Tuning a minibinder against a Stenotrophomonas DUF3757 protein

The starting design is a 68-residue helical minibinder that rests its second and third helices, and the loop between them, against strands and loops of its target, a DUF3757 domain-containing protein from Stenotrophomonas. Every structure and binding outcome here is computed, not measured.

Target sequence: MKYVHGLLLLCLSTGVAGTAAAQEEHCPSPGSIRALPHGLYLVDDPGSPRWLGIAQGGVGGAVTGFASGIVRPHADDETIGFLHGCSYHLQRGEILLKHEDGNDLVALKNLPAWERKKGLFGIVYHECTGPAQVCRFSR

Starting design: MSKEEYERAYREAYKAGDIDRSIETLVAAVRALVPAQGTNIEKFGLDQEGYYRVIDLPYKLVLELLRQ

Predicted starting complex, target first:
């Protein structure tokens, strides 16, 4: 069999076709968050990126809902920015979950879900108030 | 406690194989570096790359420790 050489297998292995669809992500659902000792909040779903939150003093309890996704805009393109994280309401306070890749540069997806806001000191950011699955971005 | 003192405490716990103490030290460092003005620093930190690097590293280390 002259095609027994694993050309088909090699073709599959050369698939940088980790397609654009595989690159689009969203804030994790509140139900995916597991509370751990030391005030940790972890998302560790199989086949998906991990997210981690570290609660500040006085912050804790069960996750009660999604609060917002937060992206800091890049100066030259309002649709590109640094992924700050996704925040959630707890029984006491709020917690920010950071993506395992950190504050990487991402492109906003589902743009109507993102609102440009000004914070303290004139800091501009994009906020998506949810639900979590509509707060989408890609690498 | 200084950043250097947290780093030393972490290295000692990690070298001893004490995963729980390693995590506890990293959490303490994050809590010390993101003070009670966390709301302002959360928004304010979006604009300072140095602040991101200080916050991101402890998070990545905790994630690695949680694997084993």
């Amino acid at each position: 069999m002259k095609y027994v050489h694993g050309l088909l297998l090699l073709c599959l292995s050369t698939g940088v076709a980790g397609t654009a669809a595989a690159q689009e992500e969203h804030c994790p659902s509140p139900g995916s968050i597991r509370a751990l000792p030391h005030g940790l909040y972890l998302v560790d779903d199989p086949g998906s990126p991990r997210w981690l939150g570290i609660a500040q003093g006085g912050v804790g309890g069960a996750v009660t809902g999604f609060a917002s996704g937060i992206v800091r805009p890049h100066a030259d393109d309002e649709t590109i920015g640094f992924l700050h994280g996704c925040s959630y309401h707890l029984q006491r306070g709020e917690i920010l979950l950071k993506h395992e890749d950190g504050n990487d540069l991402v492109a906003l997806k589902n743009l109507p879900a993102w609102e440009r806001k000004k914070g303290l000191f004139g800091i501009v950011y994009h906020e998506c108030t949810g639900p979590a699955q509509v707060c989408r971005f890609s690498r | 406690m200084s950043k250097e003192e947290y780093e030393r405490a972490y290295r000692e716990a990690y070298k001893a194989g004490d995963i729980d103490r390693s995590i506890e030290t990293l959490v303490a460092a994050v809590r010390a570096l993101v003070p009670a003005q966390g709301t302002n620093i959360e928004k304010f930190g979006l604009d300072q790359e140095g602040y991101y690097r200080v916050i991101d590293l402890p998070y990545k280390l905790v994630l690695e420790l949680l694997r084993q």

Binder helix 2 meets target H38, I54 and A55, and the loop reaches target R72, I123 and Y125. Along helix 3, binder Y59, V62, L63 and L66 cover a largely hydrophobic patch that includes target L36, L40, L42, L52 and I54. Each mutant carries replacements in the binder and is made from, and compared with, the best design so far.

Problem: Is predicted binding diminished by D to N at position 56?

Solution: No, it is about the same, and the starting design stays. This helix 3 residue trades a salt bridge with target K98 for a hydrogen bond to target N103, suggesting that the charge is dispensable.

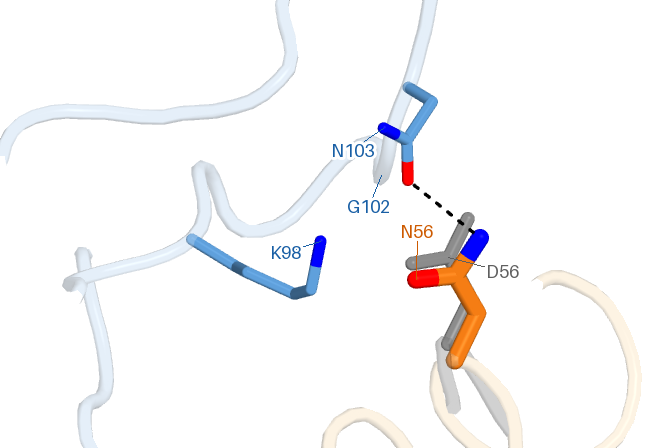
D to N at position 56 beside target K98, G102 and N103, with the old side chain gray, the new one orange and target residues blue. The close-ups each come from a single predicted structure, whose polar contacts are dashed; a bond that most other predictions lack is treated as absent in the text.

Problem: Does F to Y at position 44 strengthen, weaken or preserve binding?

Solution: It preserves it, by this estimate, and is not adopted. In the loop, F44 only grazes target F121 and Y44 only grazes target I123, so the added hydroxyl seems to have little to do.

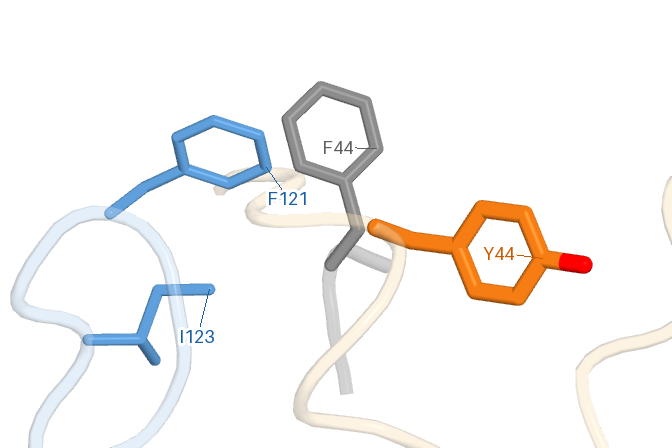
F to Y at position 44, with target F121 and I123.

Problem: How would you classify the mutant with E to F at position 42, D to N at 47 and K to E at 60?

Solution: Strongly affinity-reducing in the prediction, with no reliable pose. Loop residue D47 had rested against target I123, while E42 skimmed target I70 and H84. K60 in helix 3 lay near target E100 and D101, where a negative charge might be repelled, but no single cause is isolated.

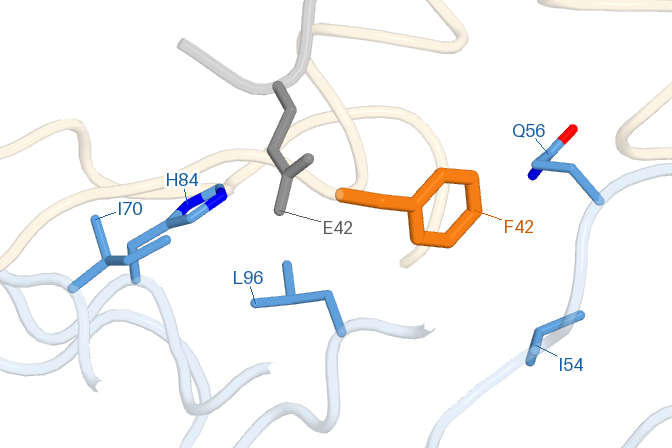
E to F at position 42, overlaid on the earlier pose, with target I70, H84 and L96.

Problem: Is L to F at position 66 worth synthesizing for tighter binding?

Solution: No, it is predicted to bind far worse. L66, near the end of helix 3, fits against target L36 and L42, whereas the mutant cannot be placed with confidence. A rigid ring is probably too bulky here, despite being hydrophobic.

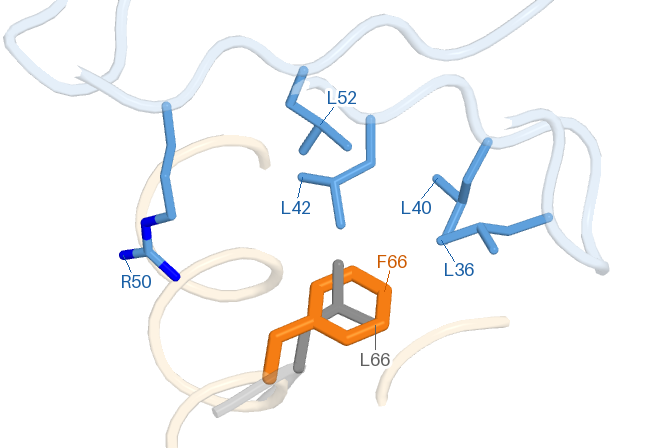
L to F at position 66, with target L36, L40 and L42.

Problem: Is predicted binding diminished by D to E at position 20, V to L at 54, D to N at 56 and P to L at 58?

Solution: No, it is greatly enhanced, and this becomes the best design so far. In helix 2, E20 lies against target H38, to which D20 had hydrogen-bonded. N56 gives up the salt bridge with target K98, and binder Y52 moves from target N103 to R72. Positions 54 and 58 make no lasting contact before or after. Removing proline may steady helix 3, though the credit cannot be divided, and N56 alone was neutral.

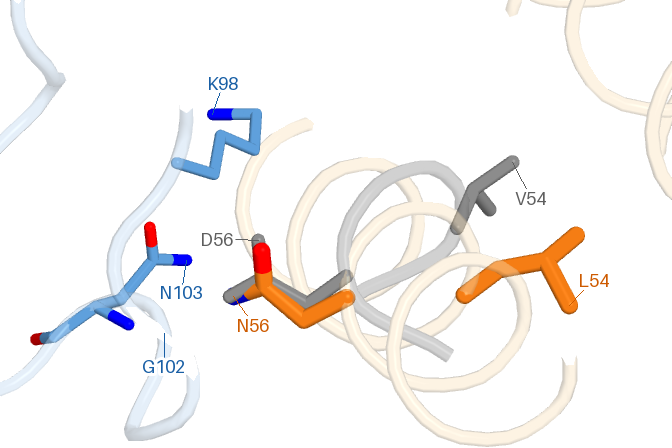
D to N at position 56 and V to L at 54, with target K98, G102 and N103.

Problem: What is your estimate for E to D at position 24, V to A at 62 and E to M at 64?

Solution: Binding weakens greatly, by this estimate, and no dependable pose emerges. E24 had leaned on target H38, V62 on target L40 and L52, and E64 had brushed target R50. Shortening the first two could remove useful packing, but their effects are not separated.

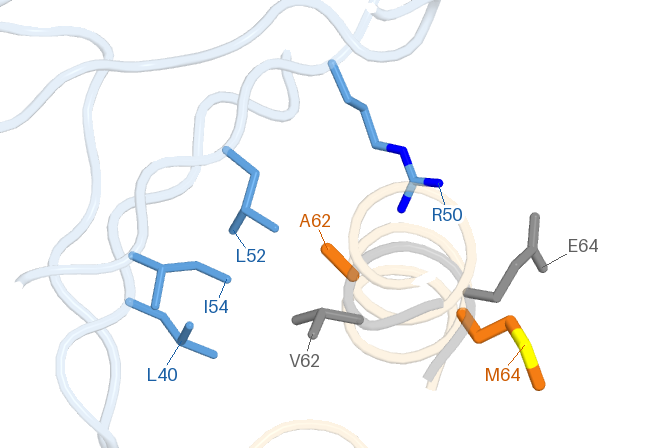
V to A at position 62 and E to M at 64, overlaid on the earlier pose, with target L40, R50 and L52.

Problem: Is P to V at position 35 affinity-enhancing, affinity-reducing or neutral?

Solution: Affinity-enhancing, as modelled, and it is carried forward. Both residues just brush target Q56 from the end of helix 2, so contacts do not explain the gain. Valine may suit the local backbone better.

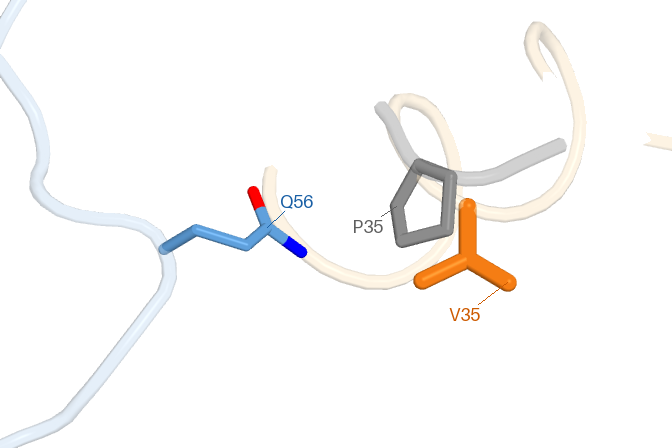
P to V at position 35 near target Q56, with the old binder overlaid on the new pose.

Problem: Is V to A at position 35 worth making?

Solution: No, it is expected to bind worse, so V35 stays. The light touch on target Q56 disappears and the binder shifts. Alanine also lacks proline's ring, so valine's branched bulk seems to count in its own right.

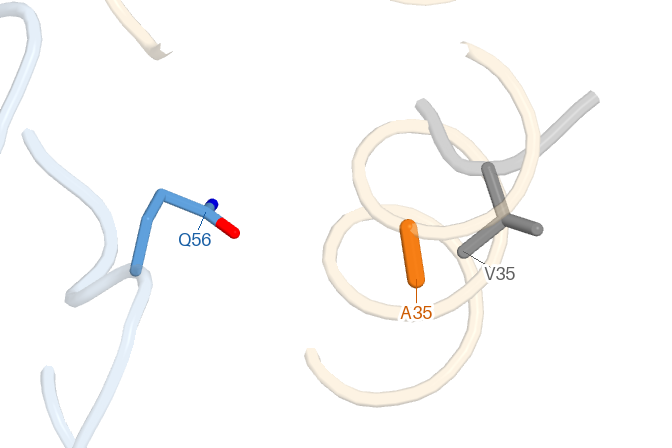
V to A at position 35, with target Q56.

Problem: Is computed binding diminished by K to Y at position 3, E to I at 7 and E to G at 49?

Solution: No, it is enhanced, and all three enter the best design so far. None of these positions, in helices 1 and 3, holds a steady target contact before or after, so the effect looks indirect. The pose shifts: binder V34 leaves target Q56, V27 meets target L40, and I41 settles on target I54 and makes a backbone hydrogen bond to Q56.

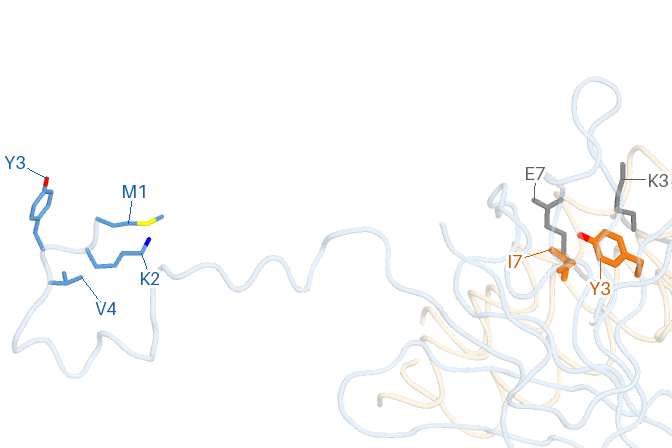
K to Y at position 3 and E to I at 7, with target M1, K2, Y3 and V4.

Problem: Do R to Y at position 31, T to A at 39, N to S at 40 and Y to F at 59 strengthen, weaken or preserve binding?

Solution: They are predicted to weaken it sharply, leaving no trustworthy pose. R31 in helix 2 had hydrogen-bonded to the target backbone at H38, A55 and Q56, a network tyrosine is unlikely to reproduce. Loop residues T39 and N40 had only skimmed target Q56, while Y59 covered target L52, G53, I54 and K98. The cost of losing its hydroxyl alone is unknown.

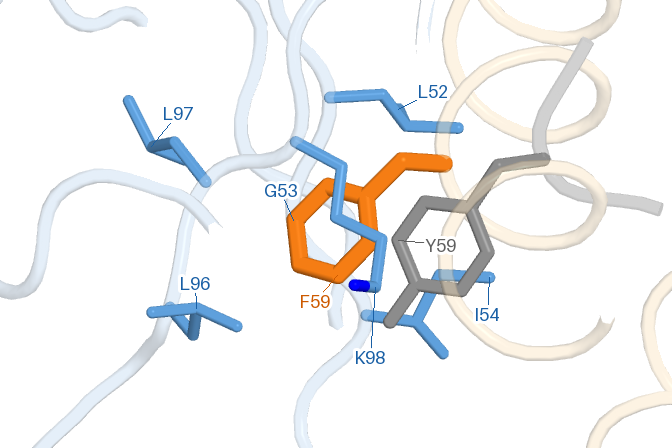
Y to F at position 59, overlaid on the earlier pose, with target L52, G53, I54 and K98.

Problem: How would you classify L to Q at position 63?

Solution: Strongly affinity-reducing, as computed. L63 nestles against target R50, L52 and E100, and its backbone hydrogen-bonds to R50. Q63 hardly reaches R50, and the binder moves, losing part of its R31 network. A polar amide seems a poor cover for the nonpolar parts of these target side chains.

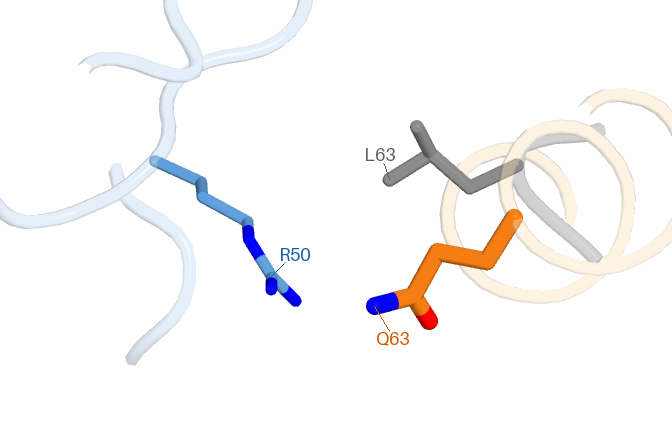
L to Q at position 63 near target R50, with the old binder overlaid on the new pose.

Problem: Is Y to D at position 59 worth synthesizing?

Solution: No, predicted binding is far worse. The ring's contact with target L52, G53, I54 and K98 gives way to a salt bridge with target R50 in a shifted pose. The charge pair apparently cannot replace broad packing across the strand.

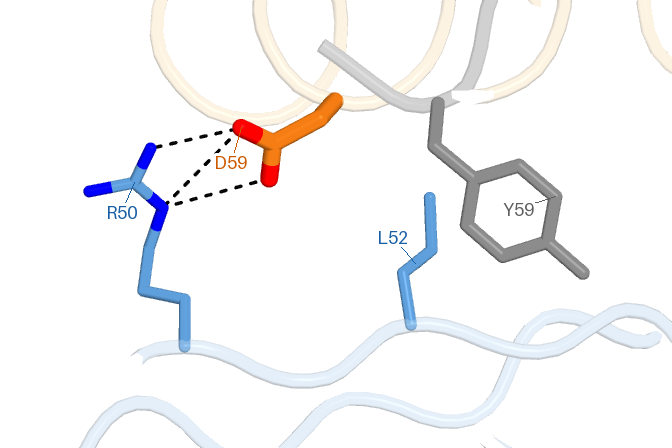
Y to D at position 59 near target R50 and L52, with the old binder overlaid on the new pose.

Problem: Is modelled binding diminished by V to Q at position 35, E to Y at 42 and G to D at 49?

Solution: Yes, greatly. Q35 loses touch with target Q56, and position 49 still has no steady contact. Y42 keeps the backbone hydrogen bond to target H84 and trades a like-charged neighbour, target E94, for packing on target L96. That looks favorable locally, but binder R31 loses hydrogen bonds and I41 leaves target I54, which may outweigh it.

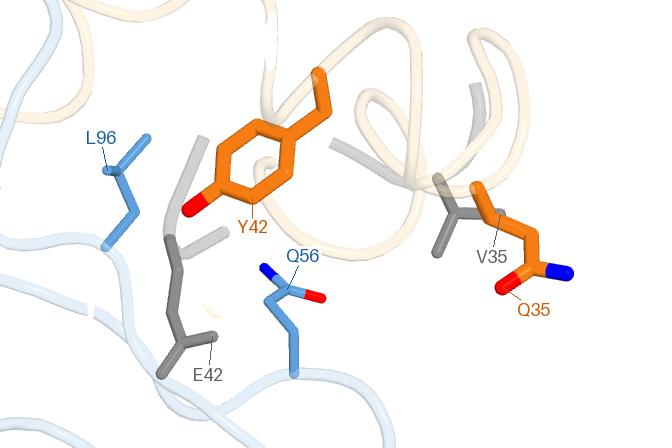
E to Y at position 42 and V to Q at 35 near target Q56 and L96, with the old binder overlaid on the new pose.

Problem: What is your estimate for R to F at position 31, E to D at 42, N to Y at 56 and E to S at 64?

Solution: Binding weakens greatly, by this estimate, and the pose is uncertain. Phenylalanine cannot supply the hydrogen bonds of R31. The replacements also alter E42 beside target H84, N56, which by now hydrogen-bonds to target K98 and N103, and E64, which forms a salt bridge with target R50. Any could contribute.

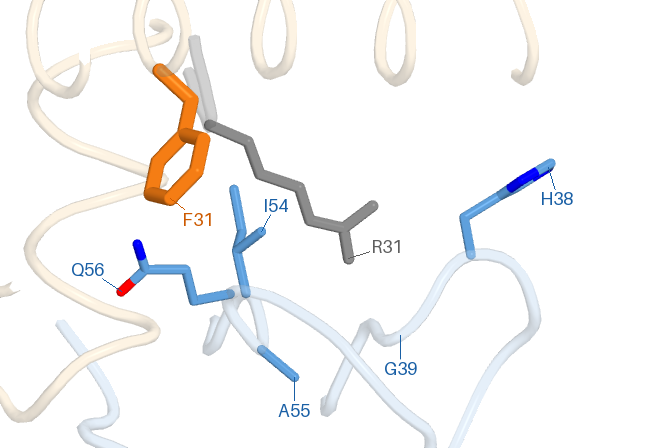
R to F at position 31, overlaid on the earlier pose, with target H38, A55 and Q56.

Problem: How would you classify L to F at position 46, E to S at 64 and L to V at 66?

Solution: Affinity-reducing, in the prediction. Loop residue 46 gives up target H84 and its backbone hydrogen bond to target R72 to lie on target I123. S64 loses the salt bridge with target R50, and the shorter V66 only skims target L36 and its neighbours. The drop may reflect several small losses.

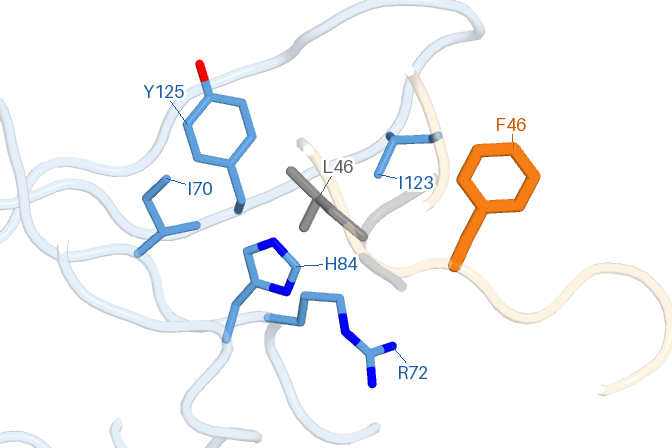
L to F at position 46, with target R72, H84 and I123.

Problem: Is the mutant with L to N at position 46, Y to I at 59 and R to L at 67 worth making?

Solution: No, it is expected to bind far worse. N46 loses its hold on target R72 and H84. I59 keeps target L52, I54 and K98 but misses G53, which a flat ring may cover better. L67 rests on target D44 and R50, removing a like-charge pairing with R50 but also a salt bridge with target E100. The blame cannot be assigned.

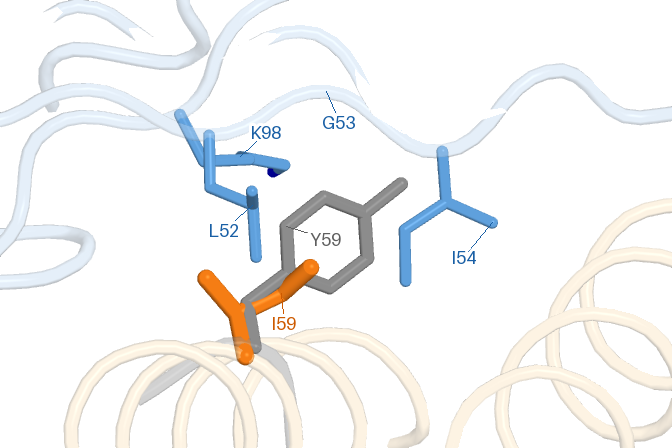
Y to I at position 59, with target L52, G53, I54 and K98.

Problem: Is predicted binding diminished by N to R at position 56?

Solution: Yes, greatly. Hydrogen bonds to target K98 and N103 give way to packing on target D101 and a hydrogen bond to its backbone. The pose shifts, and binder I41 leaves target I54. Arginine is probably too long, and its charge unwelcome beside K98.

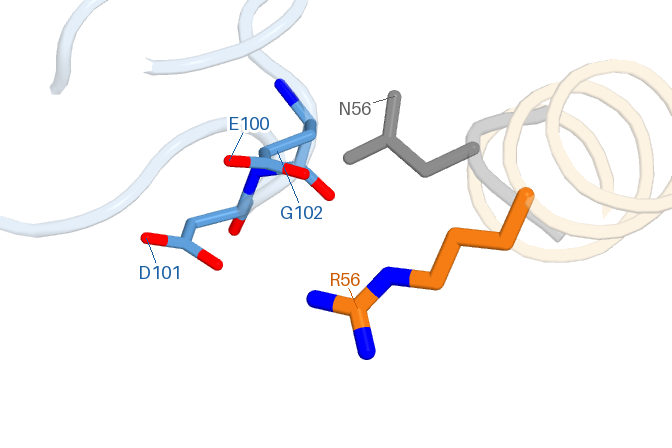
N to R at position 56 near target E100, D101 and G102, with the old binder overlaid on the new pose.

Problem: Do A to E at position 9, N to D at 56 and V to I at 62 strengthen, weaken or preserve binding?

Solution: They weaken it, by this estimate, and are not kept. Position 9 in helix 1 stays out of contact, I62 covers target L40 and L52 as valine did, and D56 regains the salt bridge with target K98 while hydrogen-bonding to N103. These local contacts do not explain the decline, though binder R31 loses hydrogen bonds and I41 leaves target I54.

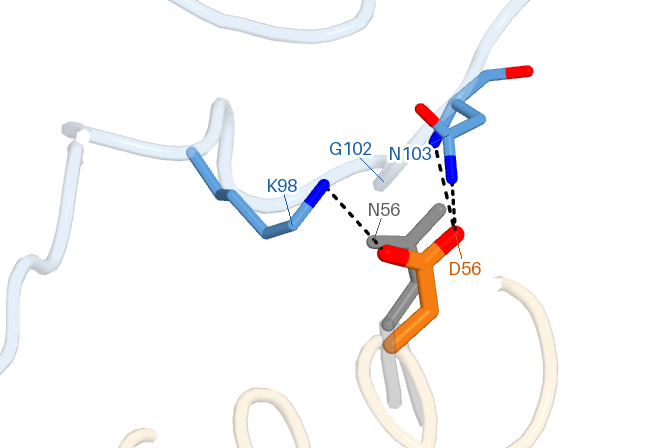
N to D at position 56, with target K98, G102 and N103.

The best design overall carries Y3, I7, E20, V35, G49, L54, N56 and L58. It is predicted to bind far better than the start, with a confidently modelled interface.

Final design: MSYEEYIRAYREAYKAGDIERSIETLVAAVRALVVAQGTNIEKFGLDQGGYYRLINLLYKLVLELLRQ

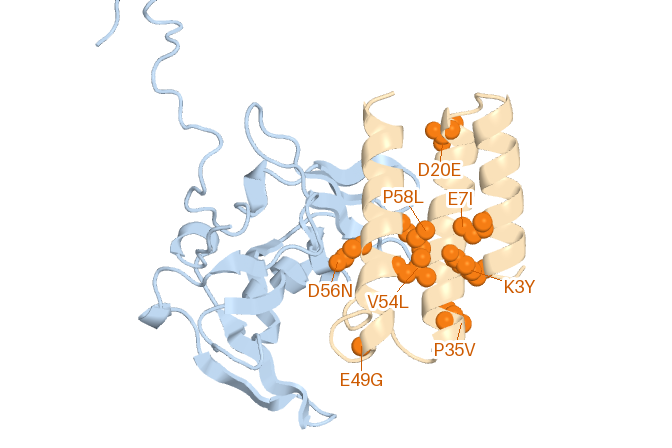
The final complex, with the target pale blue, the binder pale orange and side chains that differ from the start as orange spheres.

The predictions favor a binder that covers the target's hydrophobic strands with well-fitted side chains: tyrosine at 59, leucine at 63 and 66, and valine at 62, supported by V27, V30 and I41. Around that patch they favor a short polar residue at 56 beside target K98 and N103, valine at 35, and a helix 3 without proline at 58, although that change is never tested alone. Also worth keeping, on evidence from combined replacements, are R31 against the target backbone, E20 and E24 at target H38, E42 and L46 along target H84 and R72, and E64 and R67 opposite target R50 and E100.

They disfavor aspartate at 59, glutamine at 63, phenylalanine at 66, arginine at 56 and alanine at 35. A new local contact tends not to pay when the binder loses the R31 hydrogen bonds or the packing of I41 on target I54.